# A nanobody against TrmB, change by change

A tyrosine, with leucines close by, marks a largely helical patch on TrmB, a sugar-specific transcriptional regulator from Halobacteria. This patch is the site for a nanobody (VHH) binder. All structures and binding outcomes here come from computer prediction, and none is measured in the laboratory.

Target: MQRPIQSNSPSGTGLSTMPADLESPRAKLVYLYLSTQGDASITDLQNGLEMKKLSLYSILGTLRERGLVDQDAERYRIA

Starting binder: DVQLQASGGGSVQAGGSLRLSCVASQNILNFIVFGWYRQVPGSQRERVALILRDVTDYAGSVEGRFTISRDNAKNSIYLQMNNLKPEDSAVYYCRAGGPVSYWGQGTQVTVSS

Folding the sequences together gives this model.
């Protein structure tokens, strides 16, 4: 009797698992940065990734719309 | 105290290749993101490449020609630069980023036509 092994990355070995779907490299960077630092402001992300605020707002907006990131005031975290 | 030492710059003809190295004085696993940046005198510093874990991102002007990589065992970040053009000439800086950012001193790359 074979036991199927789920090929998805187990969530129990890390803080957050990055979705494998159709994210741009920059969106992946923002997501992974948040998962590593935890809660971060727009300024933290700008300084850490050296991305323009306009680009970050666009990426974060998309991540929020997809339910991948939560926002509280000007701080962001993985949902 | 964190030190980043960039090296591997030099002069090369257009179409040539160079490989930049950046050695950290600490375990590079202590940082979140690494990058290579470049600056021509009188201009703003330009992001060239970033790496976080296995995710990379490149400036459009270098995509397909440059490759950022890391070797955790050697505490090193690399930039392989192929098919170099005169407009790639700049001082290249490596960066280790997170809540605090650290910069290397820079290494000059000069590409002649």
């Amino acid at each position: 009797m074979q036991r199927p092994i789920q090929s998805n990355s187990p969530s129990g070995t890390g803080l957050s698992t990055m979705p494998a779907d159709l994210e741009s490299p920059r969106a992946k960077l923002v997501y992974l940065y948040l998962s590593t630092q935890g809660d971060a402001s727009i300024t933290d992300l700008q300084n850490g990734l050296e991305m323009k605020k306009l680009s970050l707002y666009s990426i974060l907006g998309t991540l929020r719309e997809r339910g991948l990131v939560d926002q509280d005031a000007e701080r962001y975290r993985i949902a | 105290d964190v030190q980043l030492q960039a090296s591997g710059g030099g002069s090369v003809q257009a179409g040539g290749s160079l490989r930049l190295s950046c050695v950290a004085s600490q375990n590079i696993l202590n940082f979140i993101v690494f990058g290579w940046y470049r600056q021509v005198p009188g201009s703003q510093r330009e992001r060239v490449a970033l790496i976080l874990r296995d995710v990379t991102d490149y400036a459009g002007s270098v995509e397909g020609r440059f490759t950022i990589s890391r070797d955790n065992a050697k505490n090193s970040i690399y930039l392989q630069m192929n098919n170099l053009k005169p407009e790639d000439s700049a001082v290249y800086y490596c960066r280790a980023g997170g809540p605090v950012s650290y910069w290397g001193q820079g290494t000059q790359v000069t590409v002649s036509s």

Residues are numbered sequentially along each chain, not by an antibody scheme. Each variant is made from and compared with the parent, the leading design at that point.

## 1. V55L, T56R and R95K

Q: In the binder's CDR2, Val55 rests against target Lys28, Leu29 and Leu32, and Thr56 grazes target Pro25. In CDR3, Arg95 hydrogen-bonds to the backbone of target Asn47 and Gly48 and lies against Glu50. Are V55L, T56R and R95K together neutral for binding?

A: No, they are predicted to be beneficial, and this variant becomes the parent. Leu55 keeps the same neighbors, while Arg56 makes no lasting contact. Lys95 loses the Gly48 bond but gains a salt bridge to target Glu50. Binder Val33 and Leu52 pick up target Tyr33 and Leu29 respectively, and binder Asp57 leaves Pro25. Fuller packing and charge pairing may both help, but no single change can take the credit.

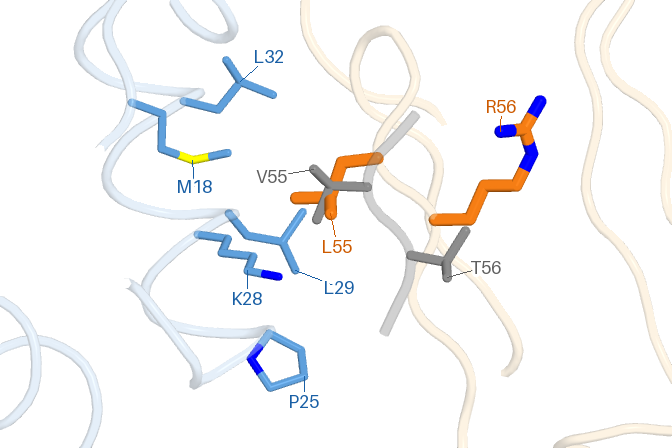
V55L and T56R near target Pro25, Lys28, Leu29 and Leu32, with old side chains gray, new ones orange and target residues blue. Dashes in these pictures mark polar contacts in a single prediction; only those that persist from model to model count as bonds in the text.

## 2. I32L

Q: Binder Ile32, in CDR1, nestles against target Tyr33, Thr36 and Gln37. Suppose I32L were introduced. What would happen to binding?

A: It is predicted to weaken greatly, with no reliable placement on the target. Leucine is just as hydrophobic but branches farther from the backbone, so shape probably matters here.

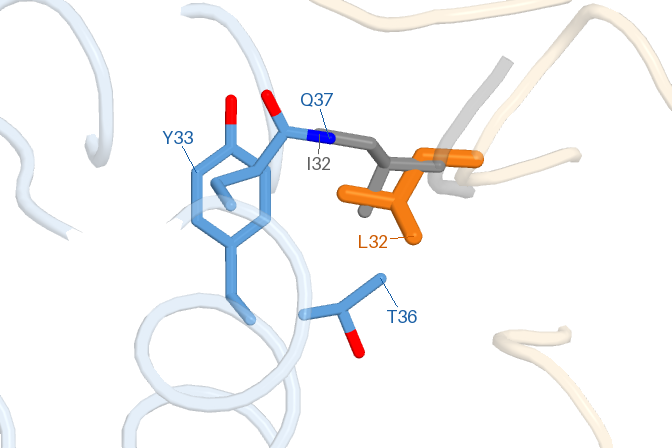
I32L beside target Tyr33, Thr36 and Gln37.

## 3. K95N

Q: Binder Lys95 bonds to the backbone of target Asn47 and pairs with Glu50. Does K95N improve recognition of the target?

A: No, predicted recognition worsens sharply, and the docking becomes uncertain. Asparagine is short and neutral, so it cannot form the salt bridge and probably falls short of the backbone.

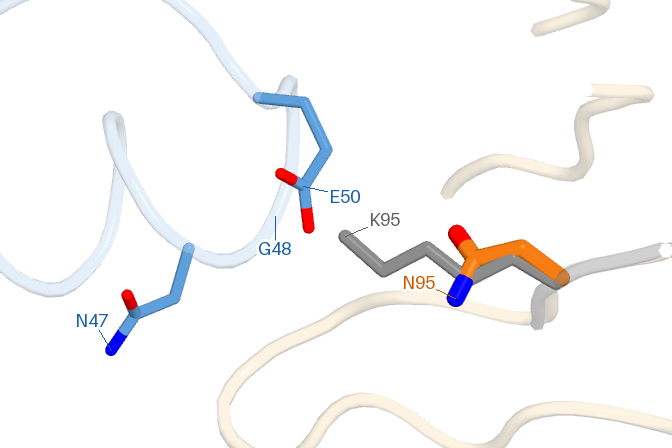
K95N laid onto the parent's pose, near target Asn47, Gly48 and Glu50.

## 4. L55K, G98S and S101K

Q: Binder Leu55 covers target Lys28, Leu29 and Leu32. In CDR3, the Gly98 backbone hydrogen-bonds to target Tyr33, and Ser101 brushes Asn47 and Gly48. Is the L55K, G98S and S101K variant an upgrade or a downgrade?

A: A large predicted downgrade, with no dependable pose. Lys55 would bring positive charge beside target Lys28 and the leucines, though either CDR3 change could also be responsible.

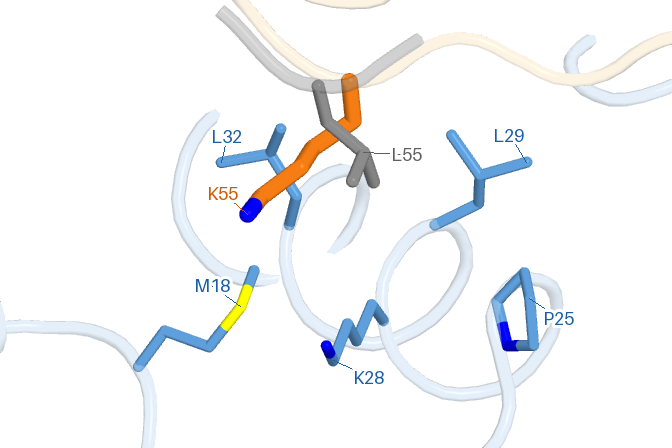
L55K near target Lys28, Leu29 and Leu32.

## 5. L52S

Q: Binder Leu52, in CDR2, sits against target Leu29, Leu32 and Tyr33. Does the L52S variant hold the target more tightly?

A: Seemingly not; its predicted grip loosens greatly, and no clear pose emerges. Small, polar serine would likely leave this hydrophobic surface uncovered.

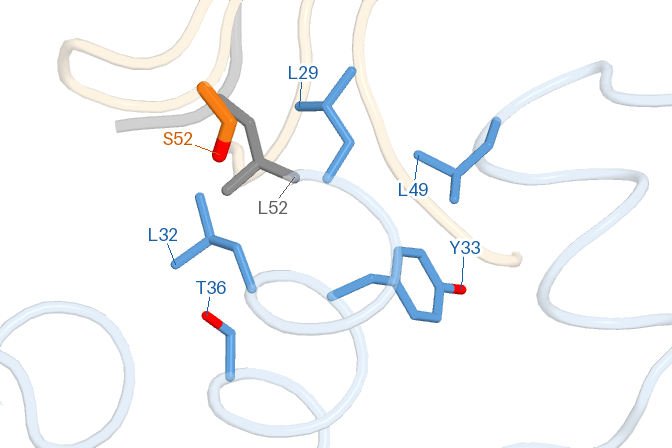
L52S facing target Leu29, Leu32 and Tyr33.

## 6. D57W

Q: In the parent, CDR2 residue Asp57 touches target Leu29. True or false: D57W would cost the binder some binding.

A: True, much of the predicted binding is lost, and the complex is poorly defined. Tryptophan may be too bulky, or the acid may matter near target Arg26, but the contacts do not settle this.

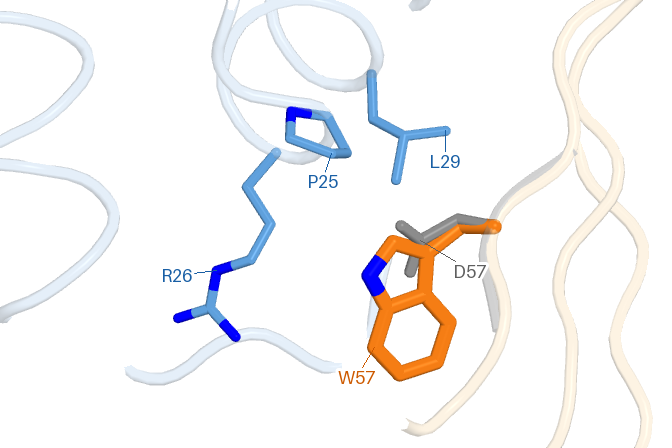
D57W laid onto the parent's pose, near target Pro25, Arg26 and Leu29.

## 7. V33D, L50R and L55K

Q: Binder Val33, in CDR1, meets target Tyr33 and Leu49. Binder Leu50, in CDR2, skims target Leu29 and Leu49, and Leu55 lies over Lys28, Leu29 and Leu32. Are V33D, L50R and L55K together neutral?

A: No, they are predicted to be highly detrimental, leaving no trustworthy pose. Each puts a charge against largely nonpolar surface, where shedding water is probably costly. Their separate effects are unknown.

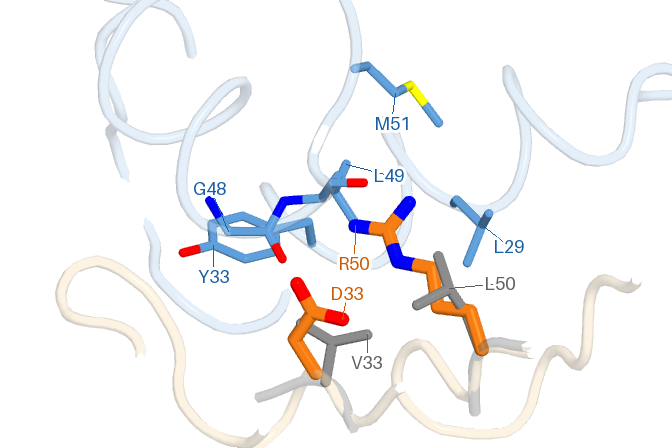
L50R and V33D laid onto the parent's pose, near target Leu29, Tyr33 and Leu49.

## 8. R53Q, L55V and K95R

Q: Binder Arg53, in CDR2, grazes target Leu32. Binder Leu55 contacts target Lys28, Leu29 and Leu32, and Lys95 engages Asn47 and Glu50. Suppose R53Q were introduced with the reversions L55V and K95R. What would happen?

A: Predicted binding weakens, so the parent stays. Gln53 settles against target Leu32, Val55 keeps the same neighbors, and Arg95 bonds to Asn47 and Gly48 while also forming the Glu50 salt bridge. That bridge is therefore not unique to lysine. Binder Asp57 and Pro99 gain target Pro25 and Gln37 respectively, while binder Val33 loses target Tyr33. These contacts do not clearly explain the decline.

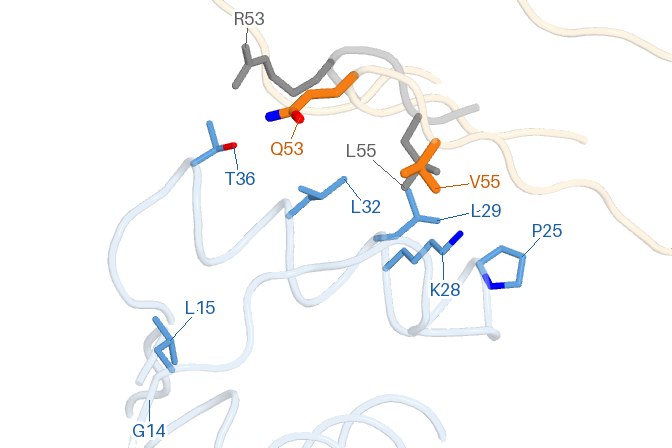
L55V and R53Q near target Gly14, Lys28, Leu29, Leu32 and Thr36.

## 9. D54E, L55E and G97R

Q: Binder Asp54, in CDR2, has no stable target contact. Binder Leu55 rests on target Lys28, Leu29 and Leu32, and Gly97, in CDR3, brushes target Gly48. Do D54E, L55E and G97R improve recognition?

A: No, predicted recognition is far worse, with no settled binding position. Glu55 may suit the leucines poorly despite nearby Lys28, and Arg97 may crowd the interface.

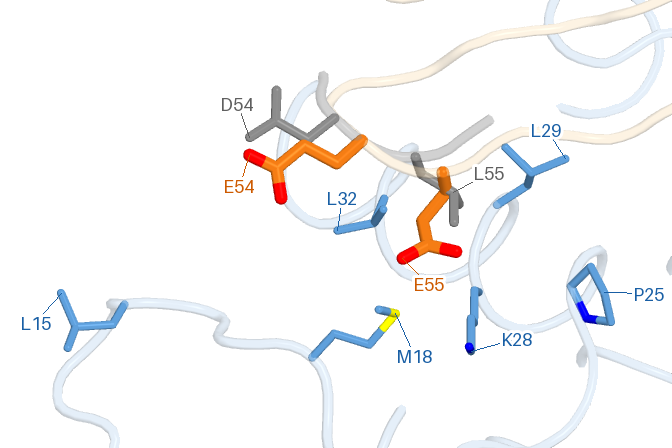
L55E and D54E near target Leu15, Lys28, Leu29 and Leu32.

## 10. L50D

Q: Binder Leu50 only lightly contacts target Leu29 and Leu49. Is L50D an upgrade or a downgrade?

A: A steep predicted downgrade, without a credible pose. Even a light contact can be sheltered from water, and an acid beside these leucines would likely lack a partner.

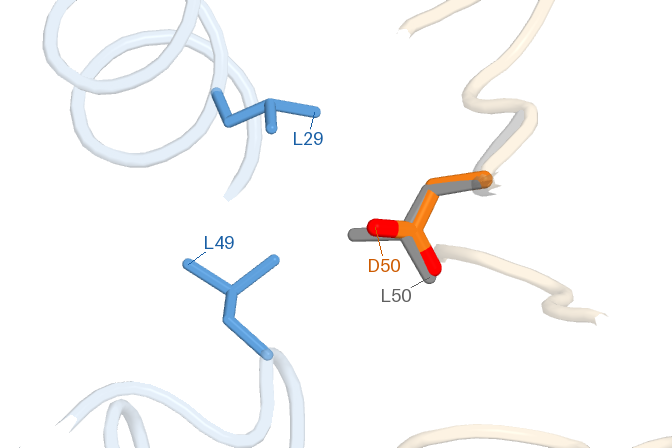
L50D laid onto the parent's pose, beside target Leu29 and Leu49.

## 11. L50N, L55M and G98V

Q: Binder Leu50 skims target Leu29 and Leu49, Leu55 covers Lys28, Leu29 and Leu32, and the Gly98 backbone bonds to target Tyr33. Does the L50N, L55M and G98V variant hold on more tightly?

A: Seemingly not; its predicted grip is much looser and its placement unclear. Methionine is a mild substitution, so polar Asn50 or a loop strained by Val98 seem likelier causes, though neither is isolated.

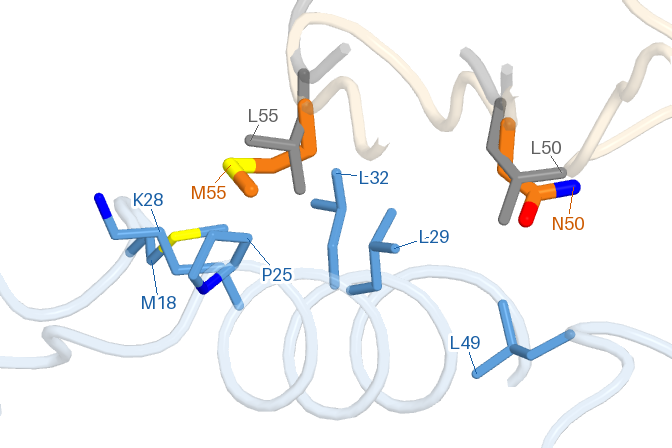
L55M and L50N near target Lys28, Leu29, Leu32 and Leu49.

## 12. V33I

Q: Binder Val33 touches target Tyr33 and Leu49. True or false: V33I would cost some binding.

A: True, predicted binding falls. Ile33 still meets target Tyr33 but no longer Leu49. The extra carbon may fit poorly in a snug space.

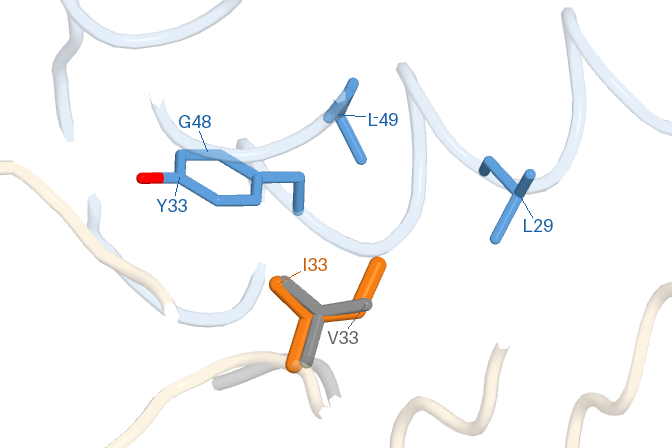
V33I among target Leu29, Tyr33, Gly48 and Leu49.

## 13. L52V

Q: Binder Leu52 fits against target Leu29, Leu32 and Tyr33. Is L52V a neutral change?

A: No, it is predicted to be very harmful, and the pose becomes unreliable. Valine is nonpolar but shorter. Together with L52S, this suggests the position needs leucine's reach.

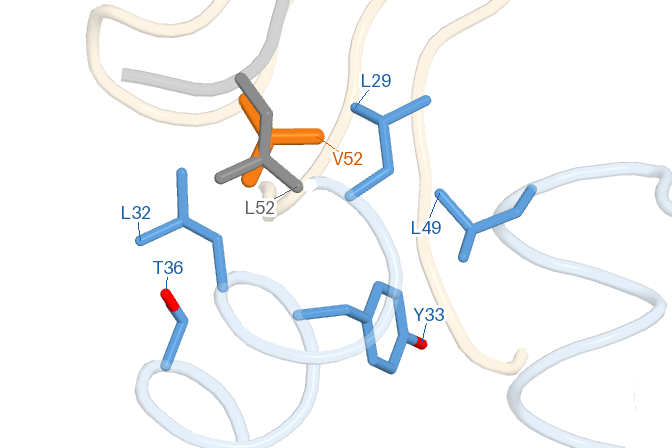
L52V facing target Leu29, Leu32 and Tyr33.

## 14. L52E, R53Q and K95R

Q: Binder Leu52 contacts target Leu29, Leu32 and Tyr33, Arg53 grazes target Leu32, and Lys95 engages Asn47 and Glu50. Suppose L52E, R53Q and K95R were introduced. What would happen?

A: Predicted binding drops steeply, with no convincing complex. Variant 8 keeps a defined pose with R53Q and K95R, so the charge of Glu52 on a hydrophobic patch is the likeliest cause.

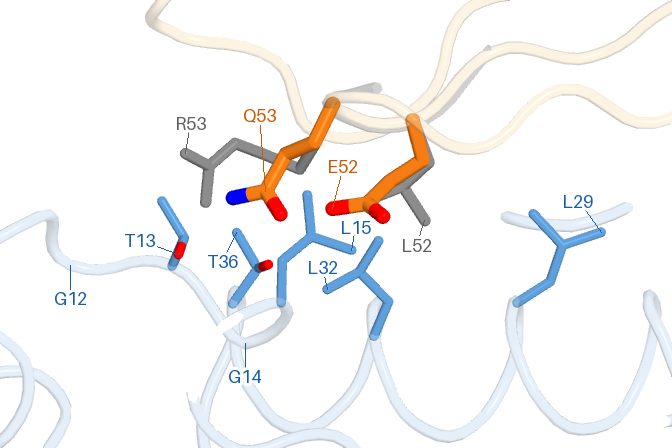
L52E and R53Q laid onto the parent's pose, near target Gly14, Leu29, Leu32 and Thr36.

## 15. L55P

Q: Binder Leu55 lies across target Lys28, Leu29 and Leu32. Does L55P improve recognition?

A: No, predicted recognition is much poorer, and no firm pose remains. Proline restricts the backbone and lacks an amide hydrogen, so it may distort CDR2.

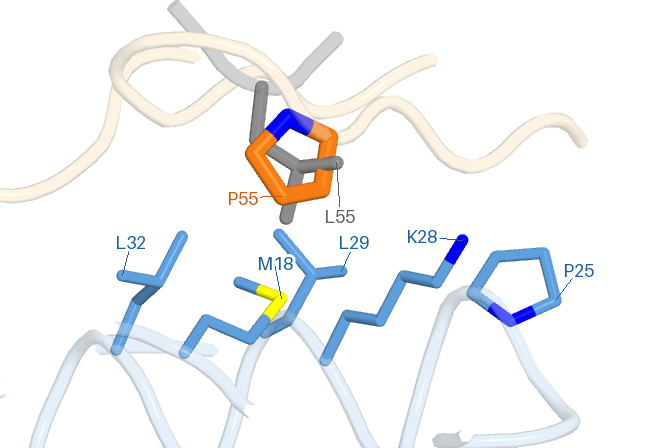
L55P near target Lys28, Leu29 and Leu32.

## 16. I32S, V33Q and D54F

Q: Binder Ile32 meets target Tyr33, Thr36 and Gln37, binder Val33 meets target Tyr33 and Leu49, and Asp54 has no lasting partner. Is the I32S, V33Q and D54F variant an upgrade or a downgrade?

A: A major predicted downgrade, with the docking left in doubt. Polar replacements probably undo the CDR1 packing around target Tyr33, though Phe54 may contribute.

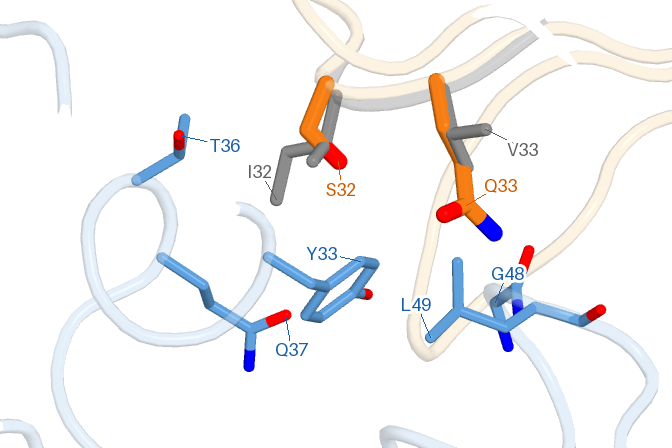
V33Q and I32S laid onto the parent's pose, near target Tyr33, Thr36, Gln37 and Leu49.

## 17. L55Y

Q: Binder Leu55 rests against target Lys28, Leu29 and Leu32. Does the L55Y variant hold the target more tightly?

A: Seemingly yes; predicted binding improves, and this variant becomes the parent. Tyr55 keeps those neighbors and also reaches target Leu15, probably because its ring spans more nonpolar surface. Binder Lys95 and Ser101 gain hydrogen bonds to the backbone of target Gly48 and Asn47 respectively, while binder Leu52 loses target Leu29.

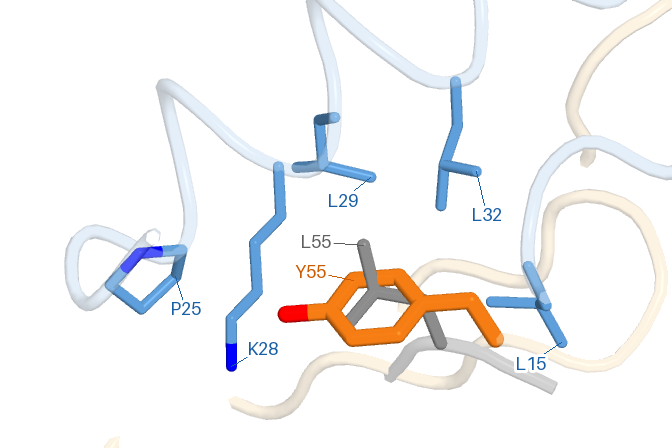
L55Y among target Leu15, Pro25, Lys28, Leu29 and Leu32.

## The resulting design

Variant 17 is the best overall, carrying V55Y, T56R and R95K relative to the start. Its predicted binding is far better than the starting binder's, and its modelled interface is moderately confident.

Final binder: DVQLQASGGGSVQAGGSLRLSCVASQNILNFIVFGWYRQVPGSQRERVALILRDYRDYAGSVEGRFTISRDNAKNSIYLQMNNLKPEDSAVYYCKAGGPVSYWGQGTQVTVSS

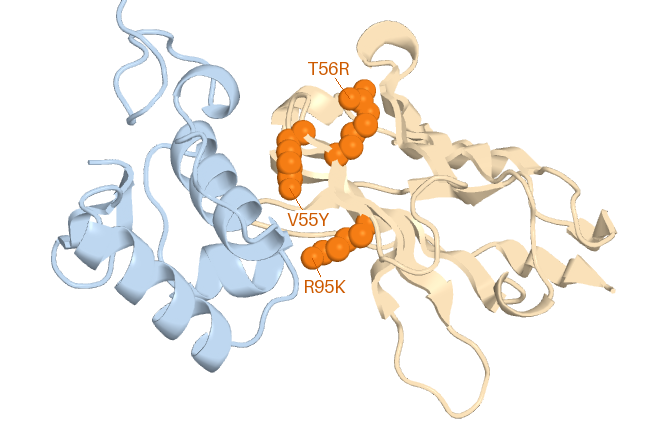
The final complex, with the target pale blue, the binder pale orange and side chains that differ from the start as orange spheres.

## What this target wants

The predictions favor close-fitting nonpolar side chains around target Leu29, Leu32, Tyr33 and Leu49: binder Ile32, Val33, Leu50 and Leu52. At positions 32, 33 and 52, even close chemical relatives fare worse. Position 55 has room for more, with tyrosine extending to target Leu15.

At the polar end, they favor a long, positive side chain at binder position 95, pairing with target Glu50 and bonding to the Asn47 and Gly48 backbone. Binder framework residues Tyr37 and Trp103 also lie against Glu50. In the final model, binder Arg53, Ser101 and the Gly98 backbone add hydrogen bonds to target Thr36, Asn47 and Tyr33 respectively, although none of these positions is tested alone.

The predictions disfavor charged or small polar residues on the hydrophobic patch, proline at binder position 55, tryptophan at 57 and a short, neutral side chain at 95.